An arginine on one of the target's helices stood at the heart of this site, with a lysine and a methionine close by and leucines leading toward a pair of strands. The target was an ArsR family transcriptional regulator from Thermococcus, possibly just one domain of it, and the binder was a nanobody. Every structure and binding effect described here was predicted by computer, not measured.

The target sequence: MKSIRVMKALEDGPKTIEEIAETTKLPKMEVRRYLLRFLEQGKIESYQKDGKLFWKIREKDEAEEEFKYI

The starting nanobody: DVQLVESGGGLVQPGGSLRLSCAASGRTFSTNSMGWFRQAPGKEREFVVAITSDGGTIDAVSLEGRFTISRDNAKNTVYLQINSLRPEDTAVYYCASDDTNYLHLLEHPHMYQYWGQGTLVTVSS

The predicted pose of the binder on its target:
């Protein structure tokens, strides 16, 4: 249930861990554990913008999709 | 928000030494952990060394103790001392900051909320 709240917080766009913690009402360290698990599973990715780390839902690579059908 | 600016990069000879600086602005520097990472062209970002707010340190074992971190809370600055420079040390070096103080978590780049733009270190051949 808590992991679903973290994933849902990312559905409307990329967020910092502080924004996710605020949206989910979860402690930042607990949010980190979910984010690292989702990252390891390939469900999300991170990137840097303006000196901050952002998290987003991973979109399937078009080349990956094309290769899968071959 | 925390802003981080690295400096001190440049061209150095193999076997030389270099000290990088990372100046922090914004929120309280003295309560944050600081880390150094590096990224060579075409490679993933690699952990170098980190220091907690209370002075605990952890470094990458593969770097054989050639990299030493220190902090100066009065100047809101963290330093990376690089000794016995090798051509494979050529990379962009990044400073990072986060408010966690769990030492082993600081090896992971995804634990750091704030990042600098990087400073290039080139070890000539």
């Amino acid at each position: 249930m808590k992991s679903i709240r973290v994933m849902k917080a990312l559905e409307d766009g990329p967020k910092t861990i502080e924004e996710i913690a605020e949206t989910t009402k979860l402690p930042k360290m607990e949010v980190r554990r979910y984010l690292l698990r989702f990252l390891e599973q390939g469900k999300i990715e991170s990137y840097q913008k303006d000196g901050k780390l952002f998290w987003k839902i991973r979109e399937k690579d078009e080349a990956e999709e094309e290769f899968k059908y071959i | 928000d925390v802003q981080l600016v690295e400096s001190g990069g440049g061209l150095v000879q193999p076997g030389g030494s270099l000290r990088l600086s990372c100046a922090a602005s914004g929120r309280t520097f003295s309560t944050n952990s600081m880390g150094w990472f590096r990224q060579a062209p075409g490679k993933e970002r690699e952990f170098v060394v980190a220091i907690t707010s209370d002075g605990g340190t952890i470094d990458a074992v593969s770097l054989e103790g050639r990299f030493t971190i220190s902090r100066d809370n009065a100047k809101n600055t963290v330093y990376l001392q690089i000794n016995s420079l090798r051509p494979e040390d050529t990379a962009v070096y990044y400073c990072a900051s986060d408010d966690t103080n769990y030492l082993h978590l600081l090896e992971h780049p995804h634990m750091y909320q704030y990042w600098g733009q990087g400073t290039l270190v080139t070890v000539s051949s």

Numbering ran sequentially along each chain, not by an antibody scheme. That arginine was R32. The nanobody approached mainly with CDR3, whose D98 and D99 faced the target's K28 and R32, while its Q113 and framework W115 made backbone hydrogen bonds to target L53 and G51. A script chose the replacements, all in the nanobody, and each mutant was compared with the best design so far, the parent sequence.

The first mutant was G56→S + T100→A. G56, in CDR2, had no steady contact, and T100, in CDR3, only grazed target M29 and R32. The predicted effect was positive, and this became the parent sequence. Serine stayed clear of the target and alanine grazed the same pair, so the contacts did not explain the gain.

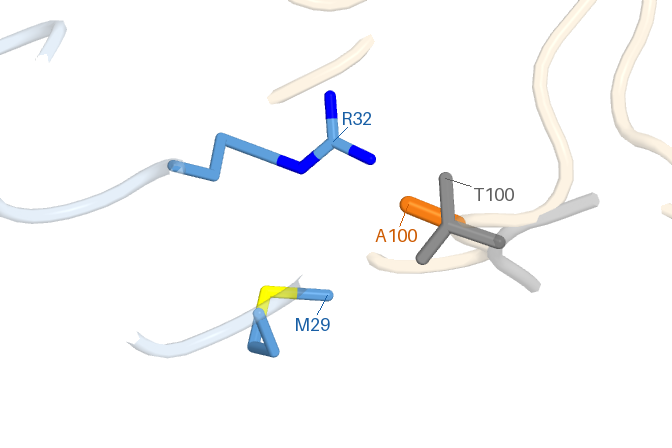
T100→A beside target M29 and R32, with the old side chain gray, the new one orange and target residues blue. Throughout, dashed lines are the polar contacts of just the one model drawn; the description keeps to bonds found in a majority of the models.

In D98→P + Y112→K, the aspartate had formed a salt bridge with target R32, and the tyrosine had brushed target L53. The result was a large predicted loss, with no reliable placement of the binder. Proline removed a negative charge and may have distorted the loop, while lysine added positive charge near a basic site.

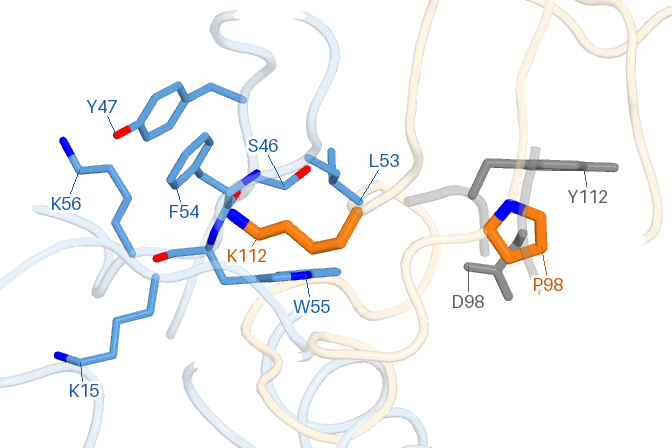
D98→P + Y112→K overlaid on the parent's pose, with target residues including L53, F54 and W55.

D98→Y + Y114→D replaced the same aspartate and a tyrosine that hydrogen-bonded to target E18 and lay against K52. Predicted binding was much weaker, and the model could not settle on a complex. Besides giving up the salt bridge, the mutant may have put an acid uncomfortably near E18.

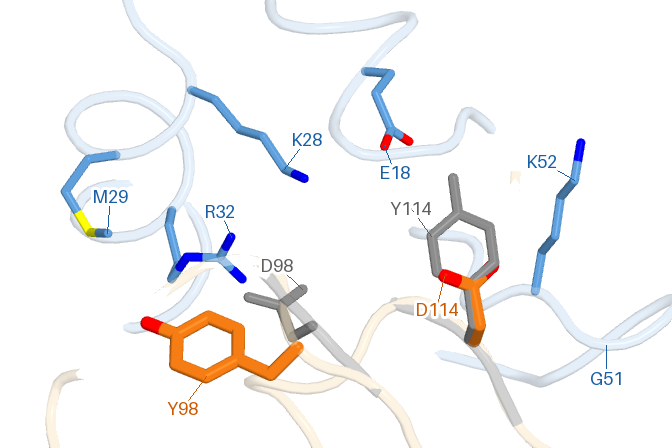
D98→Y + Y114→D overlaid on the parent's pose, with target E18, K28, R32 and K52.

Y102→F + H110→K changed two more CDR3 residues. Y102 had rested on target M29, while H110 had leaned on target L39 and W55 and hydrogen-bonded to S46. This mutant was far less likely to bind, by the model, and had no dependable pose. A charged lysine probably suited that largely hydrophobic patch poorly.

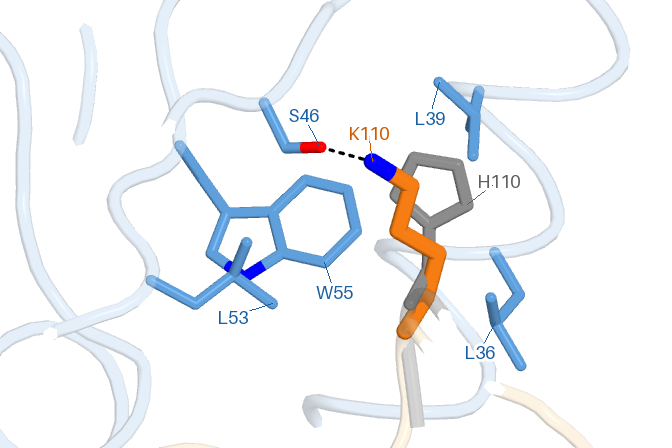
H110→K among target L36, L39, S46, L53 and W55.

D99→S + Y102→F paired the same ring change with replacement of an aspartate that bridged target K28 and R32. The predicted effect was negative. Phenylalanine still covered M29, but serine offered only a hydrogen bond to K28, so the missing charge was the likelier cause. That this mutant held a pose also cast suspicion on lysine in the previous one.

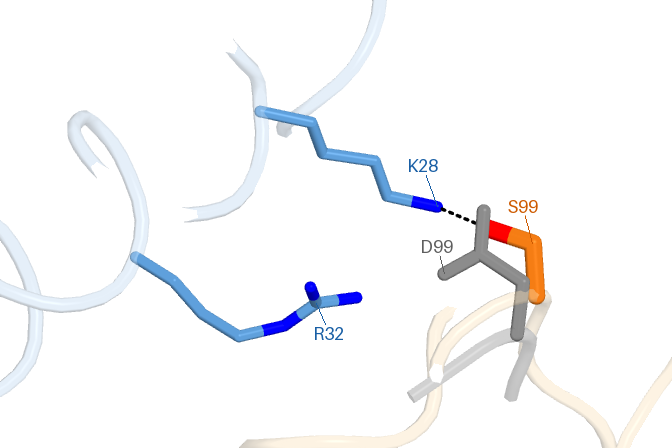
D99→S beside target K28 and R32.

Next came P109→D + H110→D. The proline had no steady contact, whereas the histidine touched target L39, S46 and W55. The mutant was expected to be a much weaker binder, and its position was uncertain. Carboxylates are costly to bury against hydrocarbon, and losing proline may also have loosened the loop.

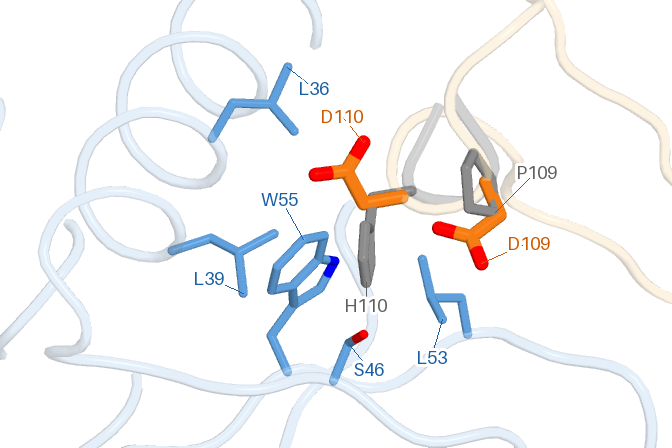
P109→D + H110→D overlaid on the parent's pose, with target L36, L39, S46 and W55.

D98→E + D99→K altered both acids, the first paired with target R32 and the second with K28 and R32. Predicted binding was far weaker, and no trustworthy complex emerged. Glutamate preserved one charge, but lysine reversed the other, plausibly turning attraction into repulsion.

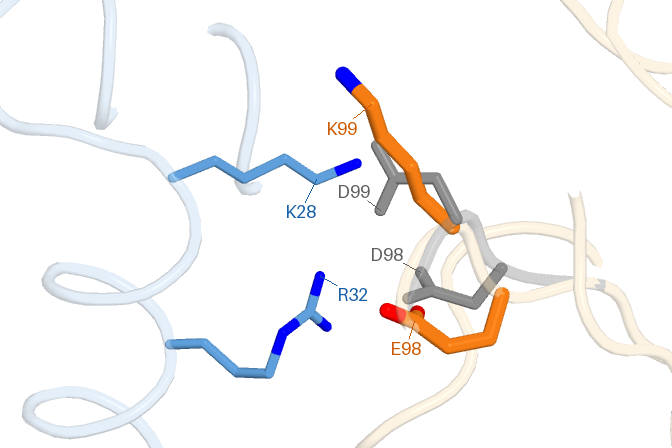
D98→E + D99→K overlaid on the parent's pose, with target K28 and R32.

With D98→S + Y102→P, the residues at stake were the aspartate on target R32 and the ring on target M29. There was a predicted loss. Neither newcomer kept a steady contact, and the binder's Q113 no longer lay against target E18. Both side chains were probably too short to do the old jobs.

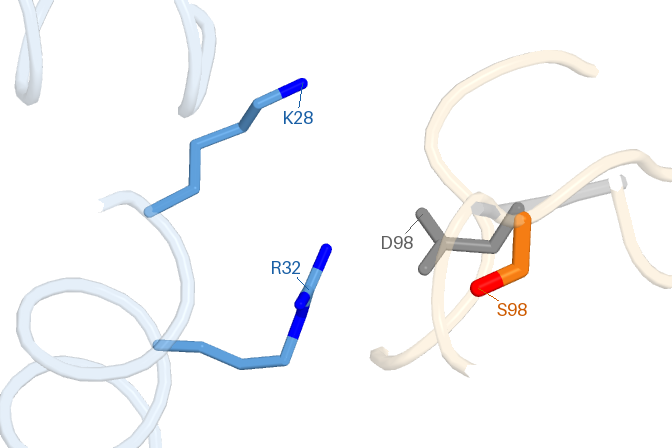
D98→S near target K28 and R32.

D99→Y + H110→F put aromatic rings in place of the acid bridging target K28 and R32 and the histidine beside target W55. The predicted effect was strongly negative, leaving no credible pose. The lost salt bridges may have mattered, or phenylalanine may have been too bulky; the pair could not separate these explanations.

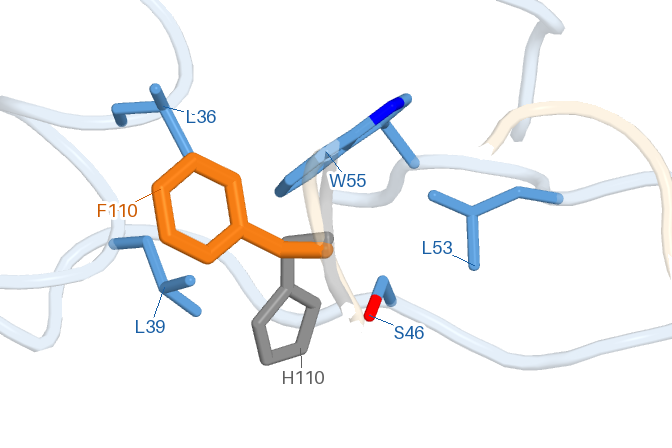
H110→F overlaid on the parent's pose, with target L36, L39, S46 and W55.

D98→E + Y102→L revisited the contacts with target R32 and M29. The model rated this mutant less likely to bind. Yet glutamate retained the salt bridge and leucine still touched M29, so the contacts gave no clear reason. Side-chain length and shape may have mattered as well as chemical class.

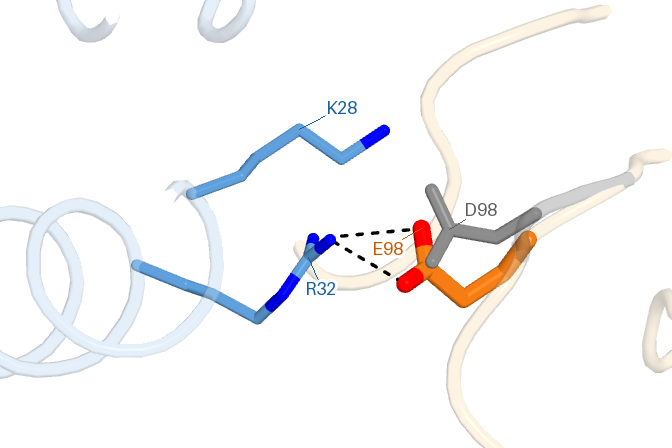
D98→E beside target K28 and R32.

D98→I + Y114→F took the charge facing target R32 and the hydroxyl from the ring that touched target E18 and K52. Predicted binding was weaker. The binder shifted, with isoleucine only skimming R32 and phenylalanine skimming G51. Its A100 and L105 now met R32, and its H108 met L36, but its framework D1 and R45 let go of target K52 and Q48, and its H110 left W55. The new packing apparently did not repay the lost polar anchors.

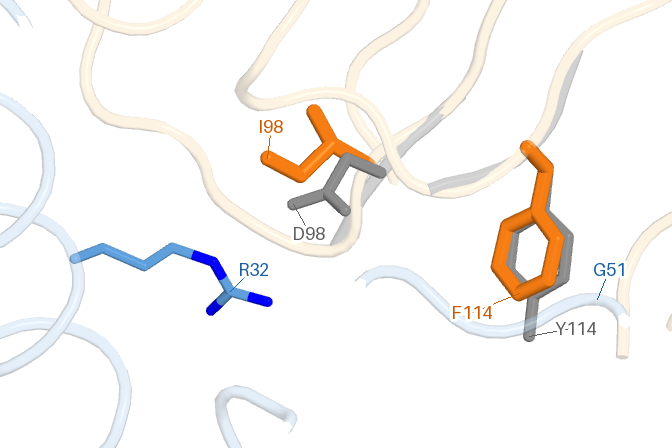
D98→I + Y114→F with the old binder overlaid on the new pose, near target R32 and G51.

D98→W + D99→W exchanged both partners of the target's K28 and R32 for tryptophans. A large predicted loss followed, with no convincing docking position. Aromatic rings can stack against cations, but here they probably crowded the site while removing its charge pairing.

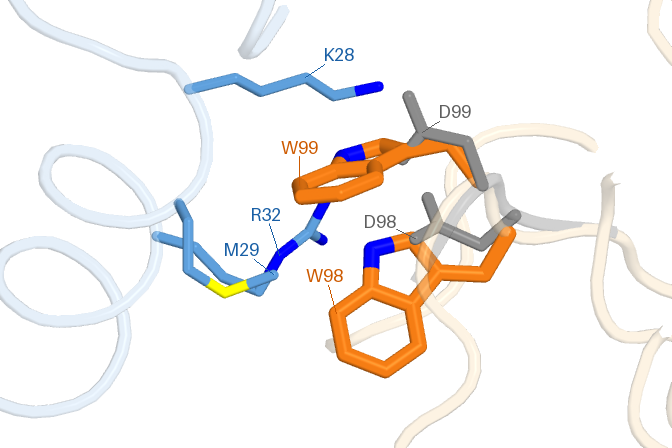
D98→W + D99→W overlaid on the parent's pose, with target K28, M29 and R32.

In A100→V + H110→V, the alanine had lightly touched target M29 and R32, and the histidine had contacted target L39, S46 and W55. Predicted binding was much stronger, and this became the parent sequence. V100 packed against M29 and R32, while V110 nestled among L35, L36 and W55. The binder's H108 also reached L36, and its Q113 and G116 gained hydrogen bonds to target E18 and Q48. A compact nonpolar residue at 110 seemed to fit where charges and a larger ring had not, though neither valine was tested alone.

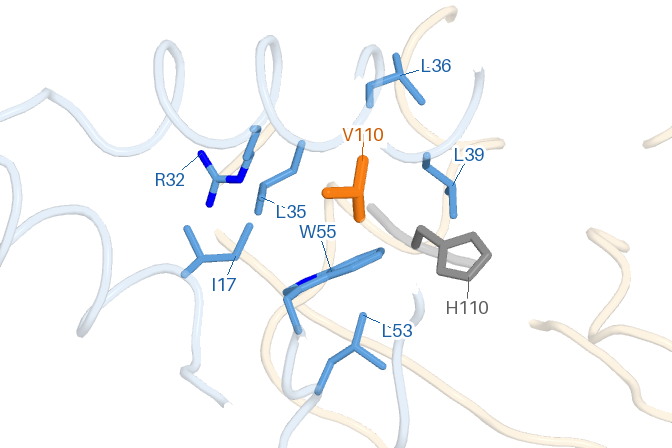
H110→V among target residues including L35, L36, L39 and W55.

Y102→W + Y114→W enlarged the rings lying on target M29 and K52. This mutant was expected to be a weaker binder. W114 stayed on K52, but W102 had no steady contact. The binder also lost D1's salt bridge to K52 and Q113's bond to the E18 backbone, suggesting that the extra bulk disturbed the fit.

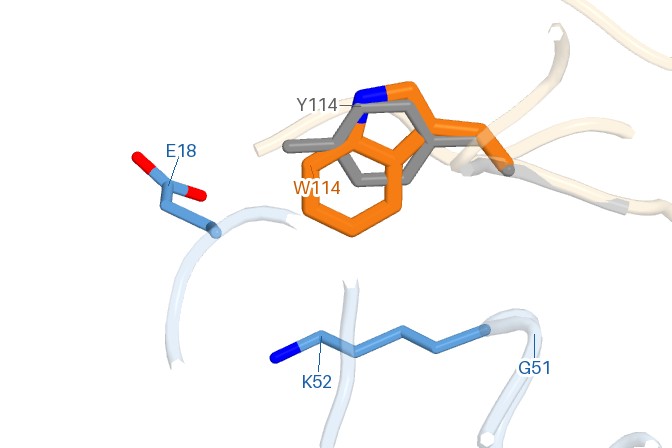
Y114→W near target E18, G51 and K52.

D98→T + V100→N replaced the acid paired with target R32 and the valine against target M29 and R32. The predicted effect was strongly negative. Threonine scarcely reached R32, and asparagine kept only M29. The binder's Q113 traded its bond to the E18 backbone for one to R32, probably poor compensation for a salt bridge.

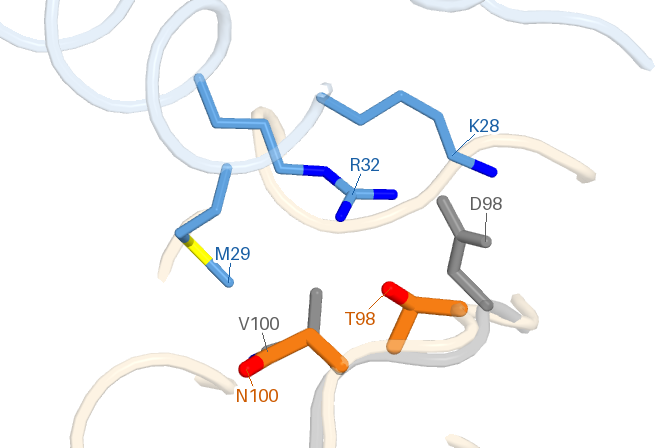
D98→T + V100→N beside target K28, M29 and R32.

V100→A + Q113→G trimmed that valine on target M29 and R32, along with a glutamine that hydrogen-bonded to target E18 and, backbone to backbone, to L53. The result was a predicted gain, and both replacements were kept. Alanine only grazed its neighbors, and glycine preserved the L53 bond. The binder's L105 left M29, but its V110 reached R32 and its D98 gained a salt bridge to K28, despite nearing the like-charged E18. Removing side-chain bulk may have let the loop settle closer.

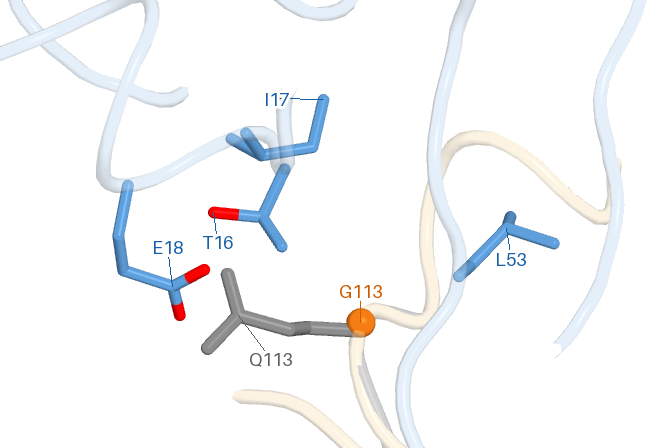
Q113→G near target T16, I17, E18 and L53.

That mutant was the best overall. It differed from the start by G56→S + T100→A + H110→V + Q113→G, had a confidently modelled interface, and was expected to be a much stronger binder.

Its sequence: DVQLVESGGGLVQPGGSLRLSCAASGRTFSTNSMGWFRQAPGKEREFVVAITSDGSTIDAVSLEGRFTISRDNAKNTVYLQINSLRPEDTAVYYCASDDANYLHLLEHPVMYGYWGQGTLVTVSS

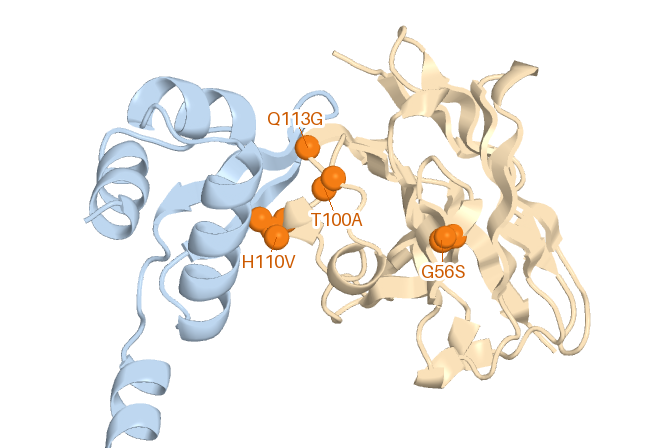
The final complex, with the target pale blue, the binder pale orange and side chains differing from the start as orange spheres.

The predictions favored aspartates at binder positions 98 and 99, facing target K28 and R32, and a compact hydrophobic residue at 110 against target L35, L36 and W55. They favored keeping tyrosines at 102, on target M29, and 114, by target E18 and K52, with alanine sufficient at 100. Glycine served at 113, where the backbone bonded to target L53, and framework D1, R45, W115 and G116 held the target's Q48, G51 and K52. Since replacements always came in pairs, these preferences remained inferences. The changes to avoid, by the model, were removing or reversing either acid, putting a charge or a larger ring at 110, and enlarging the tyrosines to tryptophan.